The binder, a nanobody, covered a surface of a DUF6894 domain-containing protein from Phyllobacterium where helix, strand and loop residues meet, mixing nonpolar side chains with acidic ones. All structures and binding effects below were predicted by computation, and none was measured.

Target: MPLFRFVFDEGEGLDAITPIAFPDHEAAIDAAHKAAKESLIDAVIEGYDPTTWVVRIYNEPGELLKTIFVSDLLRTKTE

Starting nanobody: QVQLQESGGGLVQPGGSLRLSCAASGTDSRIRYMGWYRQAPGKERELVASILSGALIAYAESVEGRFTISRDNVKNTLYLQMNSLKPEDTAMYYCRDEKTGSWGQGTQVTVSS

Here is the predicted structure of the unmutated complex.
């Protein structure tokens, strides 16, 4: 399975870059969305402002595949 | 400042199991980005397992399938369940808060017959 790197940027540049295997980049992006939701929930509980926080997903060669903005998770779907 | 306290190490026979704990204190923040590292005498400290979220967990190849990292955000505690222990798992085990770079003091794991 291909390897992906995940970088969490909470203003001070936390670089958690341990590669993790997923079947494809869509699965990796889905896992990163779940991780971003956890970060949002934790920020709300702890009273932090997560509006600038992002999760970036890279493939093994180092190409940026997706940037997930934690603030985008605050939007609610409308009909 | 977060303070980290490991416990649960000890002497165990090959094939045995241990569960390490890392209690976080000195902060109101929940632990989030955490890792277990180990250092054997004369060797460099190496990553054993890391947890970035419930969906983002990584293991060193040498421990995959035998060790399980987990965390309890209510107790602010990180765990490492170590099964099928081998003599090469003998090391001082450290937890690390990856956000702050803080280390615990370590807990010794010795696997010997």

Numbering is sequential along each chain, and all substitutions were in the binder. The target surface included strand residues Phe6 and Phe8, loop residues between Glu10 and Phe22, and a helical face from Ala31 to Glu46.

## Mutant 1: S29G and R32L

In CDR1, Ser29 grazed target Glu46 and Tyr48, while Arg32 formed a salt bridge with target Glu10 and lay against Asp42. The predicted consequence for complex formation was a loss relative to the starting design. Gly29 made no lasting contact, Leu32 met target Phe8, and binder Tyr33 lost its hydrogen bond to Glu10. The new nonpolar contact probably did not repay the lost polar ones.

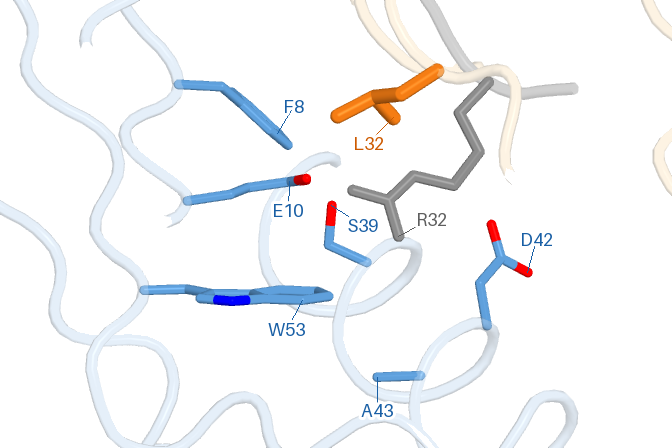
R32L near target Phe8, Glu10 and Asp42, with the old side chain gray, the new one orange and target residues blue. Only one of the repeated predictions is pictured each time, with dashes for its possible hydrogen bonds; only those that persist from model to model count as bonds in the text.

## Mutant 2: Y33M and L56T

Tyr33 touched target Phe8 and Leu14 and hydrogen-bonded to Glu10 and Ser39. Leu56, in CDR2, sat among target Phe6, Phe8, Ile20, Phe22, Ala31 and Ala35. With these substitutions, the modelled complex weakened sharply. No reliable binding arrangement emerged. Threonine may be too short and polar for that hydrophobic pocket, although Y33M could also have contributed.

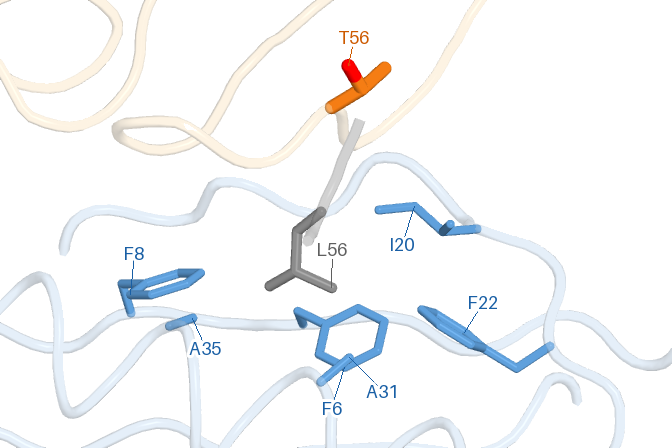
L56T, overlaid on the earlier pose, among target Phe6, Phe8, Ile20 and Phe22.

## Mutant 3: L52D

Leu52, in CDR2, rested against target Phe8. This mutant was expected to bind far more weakly than the starting design. It could not be placed on the target with confidence, plausibly because burying a carboxylate beside an aromatic ring is costly.

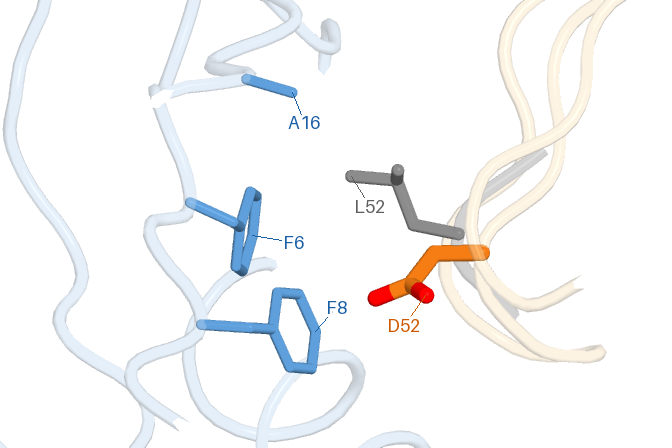
L52D beside target Phe6, Phe8 and Ala16.

## Mutant 4: S50Q

Ser50, in CDR2, only just reached target Thr18. In the model, S50Q appeared to leave the nanobody better at binding. Gln50 hydrogen-bonded to Thr18, its longer side chain apparently spanning a gap that serine could not. This mutant became the best design so far, and S50Q was carried forward.

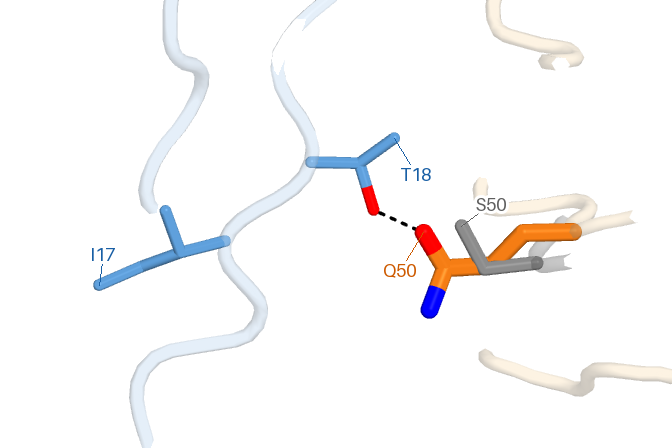
S50Q next to target Ile17 and Thr18.

## Mutant 5: L52Y and E98T

Leu52 contacted target Phe8, and Glu98, in CDR3, brushed target Leu14. The computed effect on complex formation was a loss. Thr98 had no stable partner, while Tyr52 touched target Phe8 and Ala35 and hydrogen-bonded to Glu10 and Ser39. However, binder Tyr33 lost its bond to Glu10, and binder Arg30 and Arg32 lost their salt bridges to Asp42. The larger ring may have disturbed its neighbors' interactions.

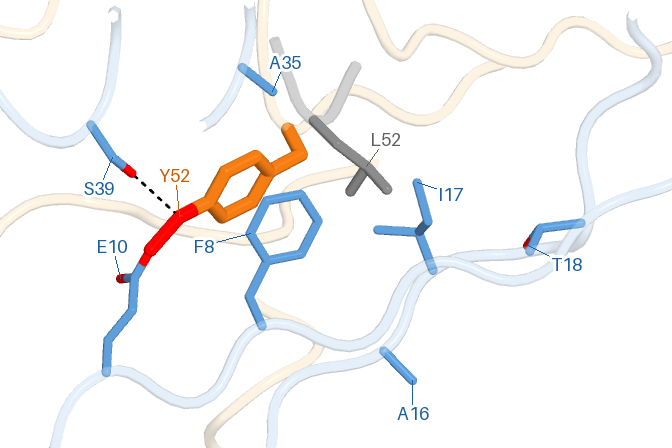
L52Y near target Phe8, Glu10, Ala35 and Ser39.

## Mutant 6: Y33I and K99E

Tyr33 touched target Phe8 and hydrogen-bonded to Glu10, which also formed a salt bridge with Lys99 of CDR3. Owing to the pair, the predicted complex weakened. The nanobody shifted, bringing both Ile33 and Glu99 against target Asp15. Repulsion between Glu99 and Asp15 was a likely cause, though Y33I may have shared the blame.

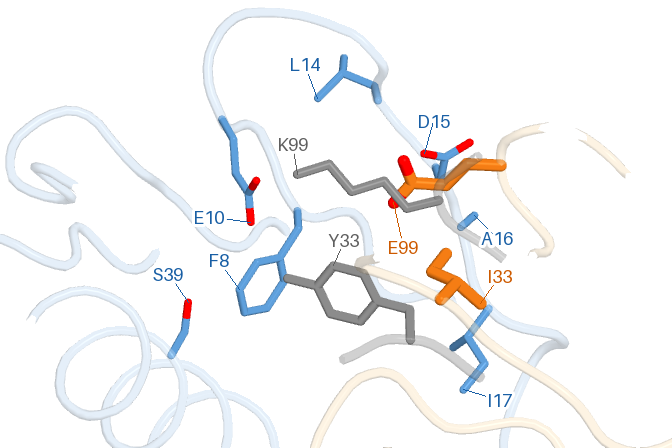
Y33I and K99E near target Glu10, Leu14 and Asp15.

## Mutant 7: R30L and G54E

Arg30, in CDR1, formed salt bridges with target Asp42 and Glu46, and the backbone of Gly54, in CDR2, hydrogen-bonded to target Glu38. Binding was expected to be on par with the best design so far. Leu30 still lay against both acids, with a backbone bond to Glu46, and Glu54 kept the backbone bond to Glu38. The Arg30 salt bridges thus seemed dispensable. Neither substitution was retained.

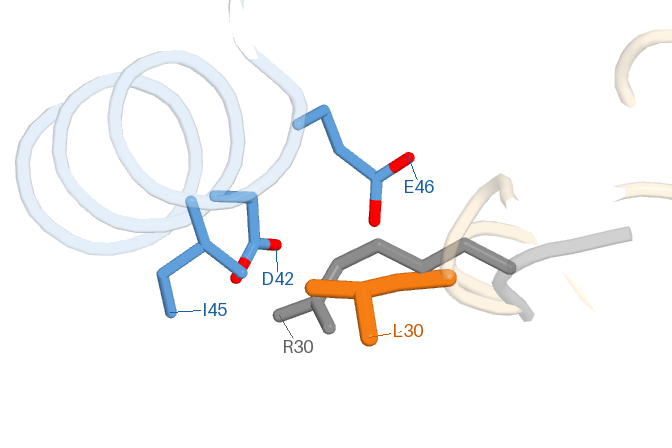
R30L beside target Asp42, Ile45 and Glu46.

## Mutant 8: D28R and A55S

Asp28, in CDR1, skimmed target Tyr48, while Ala55, in CDR2, sat against target Ala31 and Lys34. The modelled nanobody appeared no better or worse at binding, and the pair was not kept. Arg28 made only marginal contact with target Glu46. Ser55 hydrogen-bonded to the backbone of Ala31 and was probably small enough to fit against the helix.

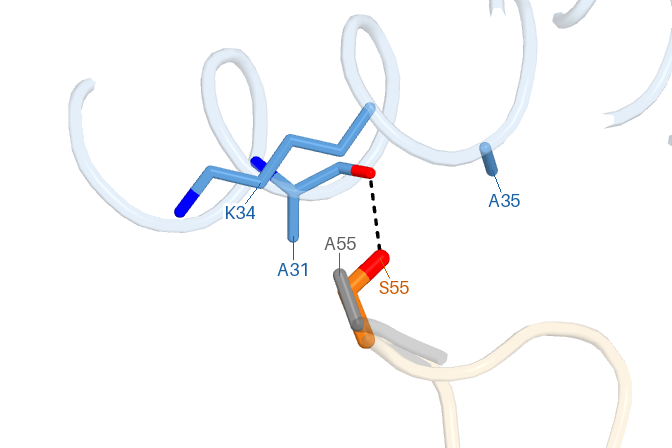
A55S against target Ala31, Lys34 and Ala35.

## Mutant 9: A55L and L56E

Ala55 adjoined target Ala31 and Lys34, and Leu56 occupied the target's hydrophobic pocket. The predicted result for complex formation was a large loss. The model found no dependable pose. A charge in the pocket, added bulk against the helix, or both could have been responsible.

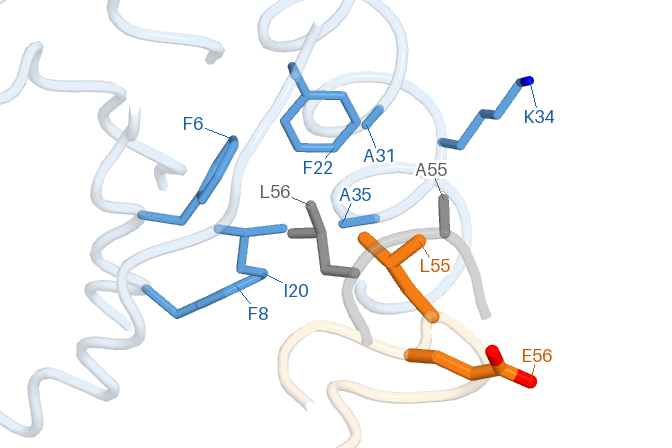
L56E and A55L, overlaid on the earlier pose, near target Phe6, Ile20, Phe22, Ala31 and Lys34.

## Mutant 10: G54N and K99T

Gly54 bonded through its backbone to target Glu38, and Lys99 paired with target Glu10. With both replaced, the computed complex held about as well as before. Asn54 preserved the backbone bond, whereas Thr99 made no persistent contact, suggesting that the lysine's salt bridge had added little. The best design so far was unchanged.

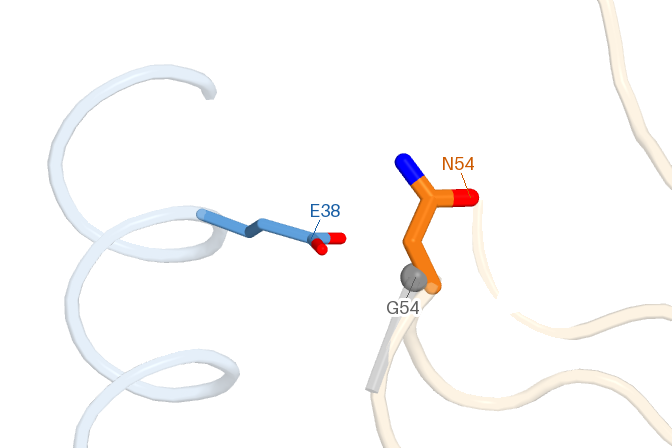
G54N beside target Glu38.

## Mutant 11: R32I and A58Q

Arg32 bridged target Glu10 and Asp42 and touched Trp53, while Ala58, in CDR2, contacted target Thr18 and Ile20. This mutant was expected to bind more weakly than the best design so far. Ile32 merely lay against Asp42, and Gln58 hydrogen-bonded to the backbone of Thr18. As in mutant 1, removing a positive charge from between acids was the likely cost, although neither mutant tested this alone.

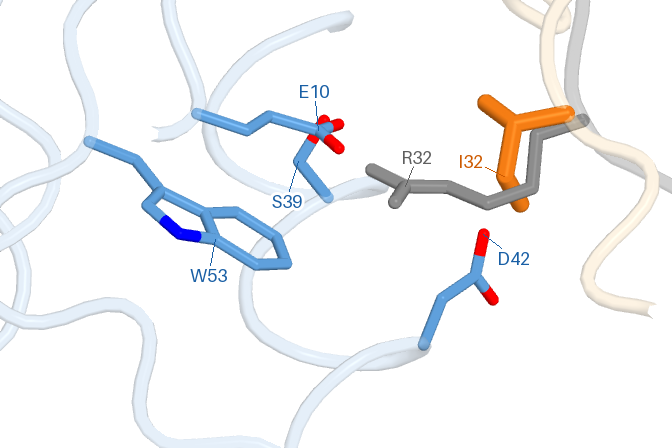
R32I near target Glu10, Ser39, Asp42 and Trp53.

## Mutant 12: Y33S and K99R

Tyr33 lay against target Phe8 and hydrogen-bonded to Glu10, the salt-bridge partner of Lys99. In the model, the two substitutions left the nanobody far better at binding. Both new residues engaged target Asp15, Ser33 by a hydrogen bond and Arg99 by a salt bridge, and Arg99 also touched Gly13. Binder Arg32 gained contact with Asp15, and binder Gln50 with Ile17. Removing the ring may have let this target loop settle against complementary partners, but the individual contributions were unresolved. Both substitutions joined S50Q in the new best design so far.

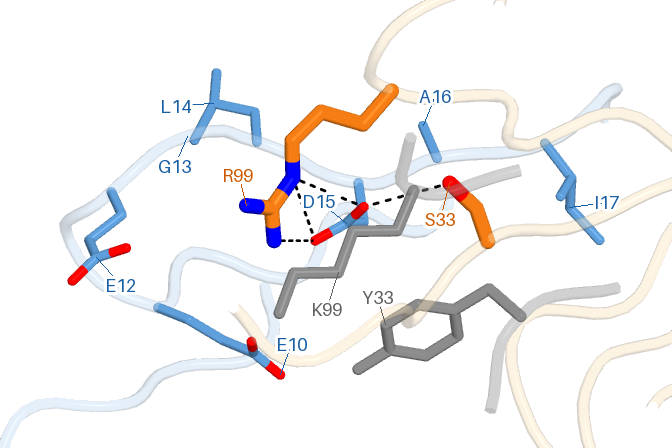
Y33S and K99R along the target loop containing Glu10, Gly13 and Asp15.

## Mutant 13: S53D

Ser53, in CDR2, touched target Ala35 and hydrogen-bonded to Glu38. The modelled consequence for complex formation was a large loss. Asp53 contacted target Phe8 and bonded to Ser39, but sat close to Glu10, and binder Gln50 lost its bond to the Thr18 backbone. Charge repulsion probably outweighed the new hydrogen bond.

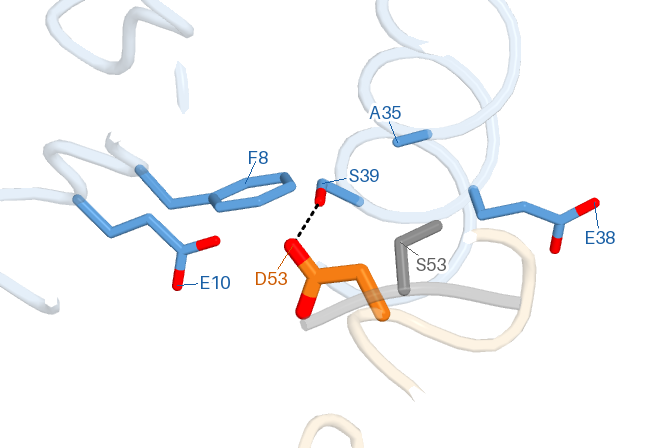
S53D among target Phe8, Glu10, Glu38 and Ser39.

## Mutant 14: A55W and I57L

Ala55 faced target Ala31 and Lys34, while Ile57, in CDR2, made only glancing contact with target Ile17 and Ile20. Owing to these substitutions, the predicted complex weakened severely. Its geometry could not be established with confidence. Crowding of the helix by tryptophan seemed a likelier cause than the conservative I57L.

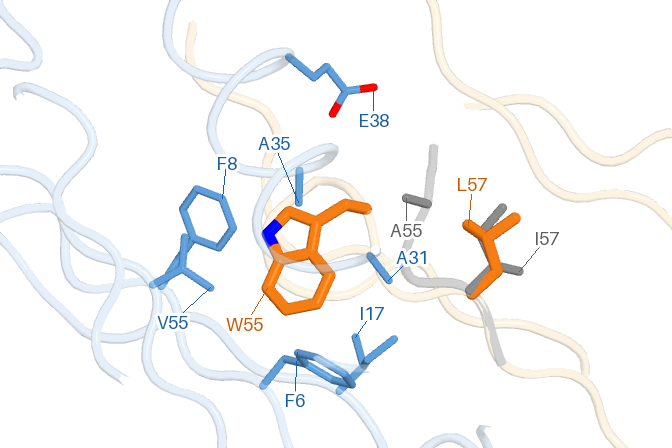
A55W and I57L, overlaid on the earlier pose, near target Ile17, Ala31, Ala35 and Glu38.

## Mutant 15: L52I

In the best design so far, Leu52 nestled among target Phe6, Phe8, Asp15, Ala16 and Ile17. The isoleucine mutant was expected to bind much more weakly. Ile52 retained only Phe8, and binder Ser33 lost its hydrogen bond to Asp15. Because the two residues are isomers, branching near the backbone probably spoiled a fit that depended on shape.

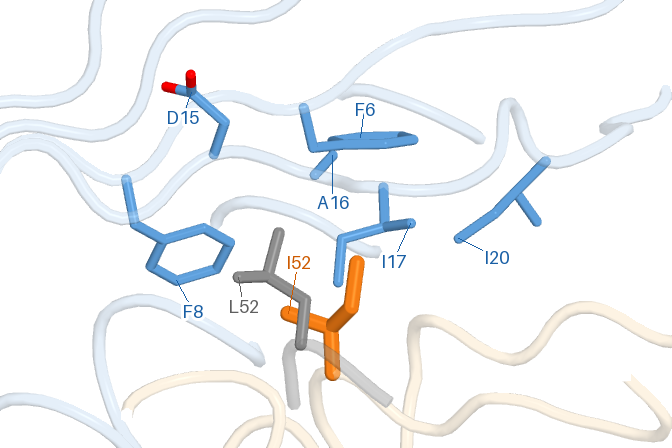
L52I near target Phe6, Phe8, Asp15, Ala16 and Ile17.

## Mutant 16: A55V and L56Y

Ala55 bordered target Ala31 and Lys34, and Leu56 was enclosed by target Phe6, Ile20, Phe22, Ala31 and Ala35. The modelled nanobody appeared far worse at binding. No trustworthy pose was obtained. Both substitutions added bulk, and either may have exceeded the available space.

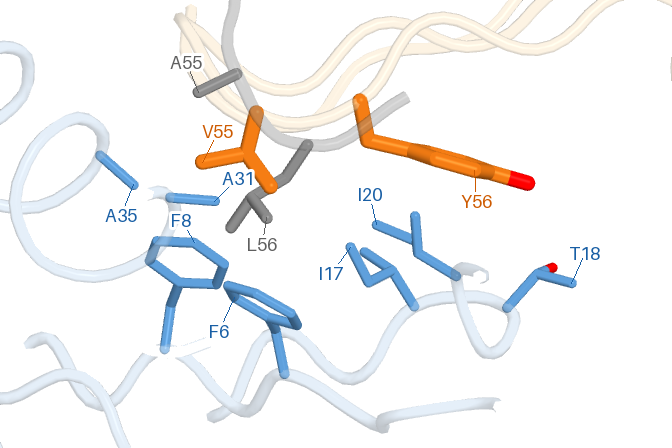
L56Y and A55V near target Phe6, Ile20, Ala31 and Ala35.

## Mutant 17: L52M

Leu52 spanned target Phe6 and Phe8 and the loop from Asp15 to Ile17. The computed effect of methionine on complex formation was a loss. Met52 kept these contacts except Asp15, and binder Arg99 lost its salt bridge to that residue. The flexible chain may have filled the space while supporting the loop less well.

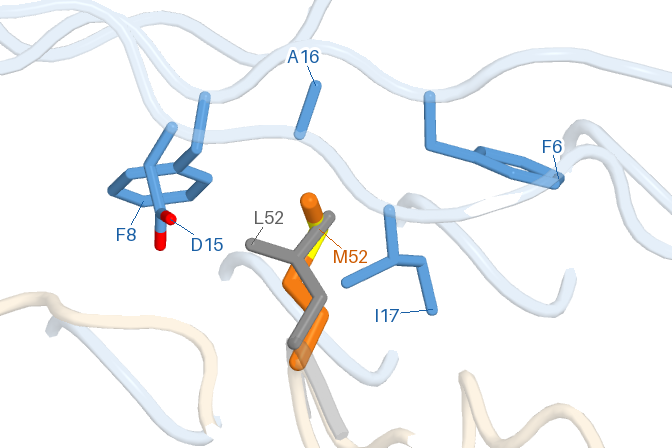
L52M among target Phe6, Phe8, Asp15, Ala16 and Ile17.

## Mutant 18: S33I

Ser33 touched and hydrogen-bonded to target Asp15. Owing to S33I, the predicted complex weakened greatly. Ile33 held no consistent contact, and binder Leu52 lost touch with target Phe6 and Asp15. This single substitution suggested that a small hydrogen-bonding residue suited the position far better than a branched nonpolar one.

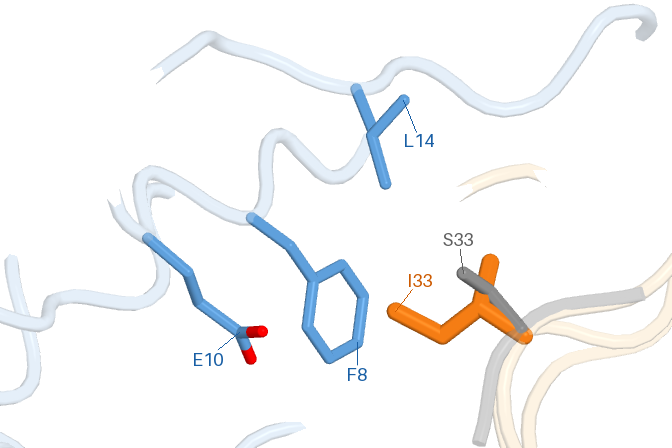
S33I, with the old binder overlaid on the new pose, near target Phe8, Glu10 and Leu14.

## Final design and target preferences

The best design overall was mutant 12, carrying Y33S, S50Q and K99R. It had a confidently modelled interface and was predicted to bind far better than the starting nanobody.

Final nanobody: QVQLQESGGGLVQPGGSLRLSCAASGTDSRIRSMGWYRQAPGKERELVAQILSGALIAYAESVEGRFTISRDNVKNTLYLQMNSLKPEDTAMYYCRDERTGSWGQGTQVTVSS

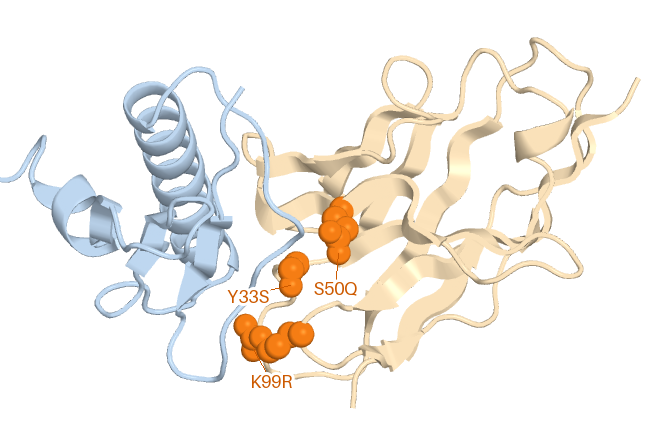
The final complex, with the target pale blue, the binder pale orange and side chains differing from the start as orange spheres.

The predictions favored leucine at binder positions 52 and 56, against the hydrophobic surface around target Phe6, Phe8, Ile20 and Phe22. Every replacement of Leu52 fared worse, even nonpolar ones. So did every replacement of Leu56, though each came with a second substitution. Alanine or serine suited position 55, against the target helix.

Around this core, the models favored binder Ser33 and Arg99 facing target Asp15, Arg32 paired with Glu10, Gln50 reaching Thr18, and Ser53 bonded to Glu38. Binder positions 28, 30 and 54 appeared tolerant, with position 54 bonding through its backbone. The predictions argued against acidic residues at binder positions 52 and 53 and, less directly, at 56 and 99, as well as against isoleucine at 33, nonpolar residues at 32 and added bulk at 55 or 56.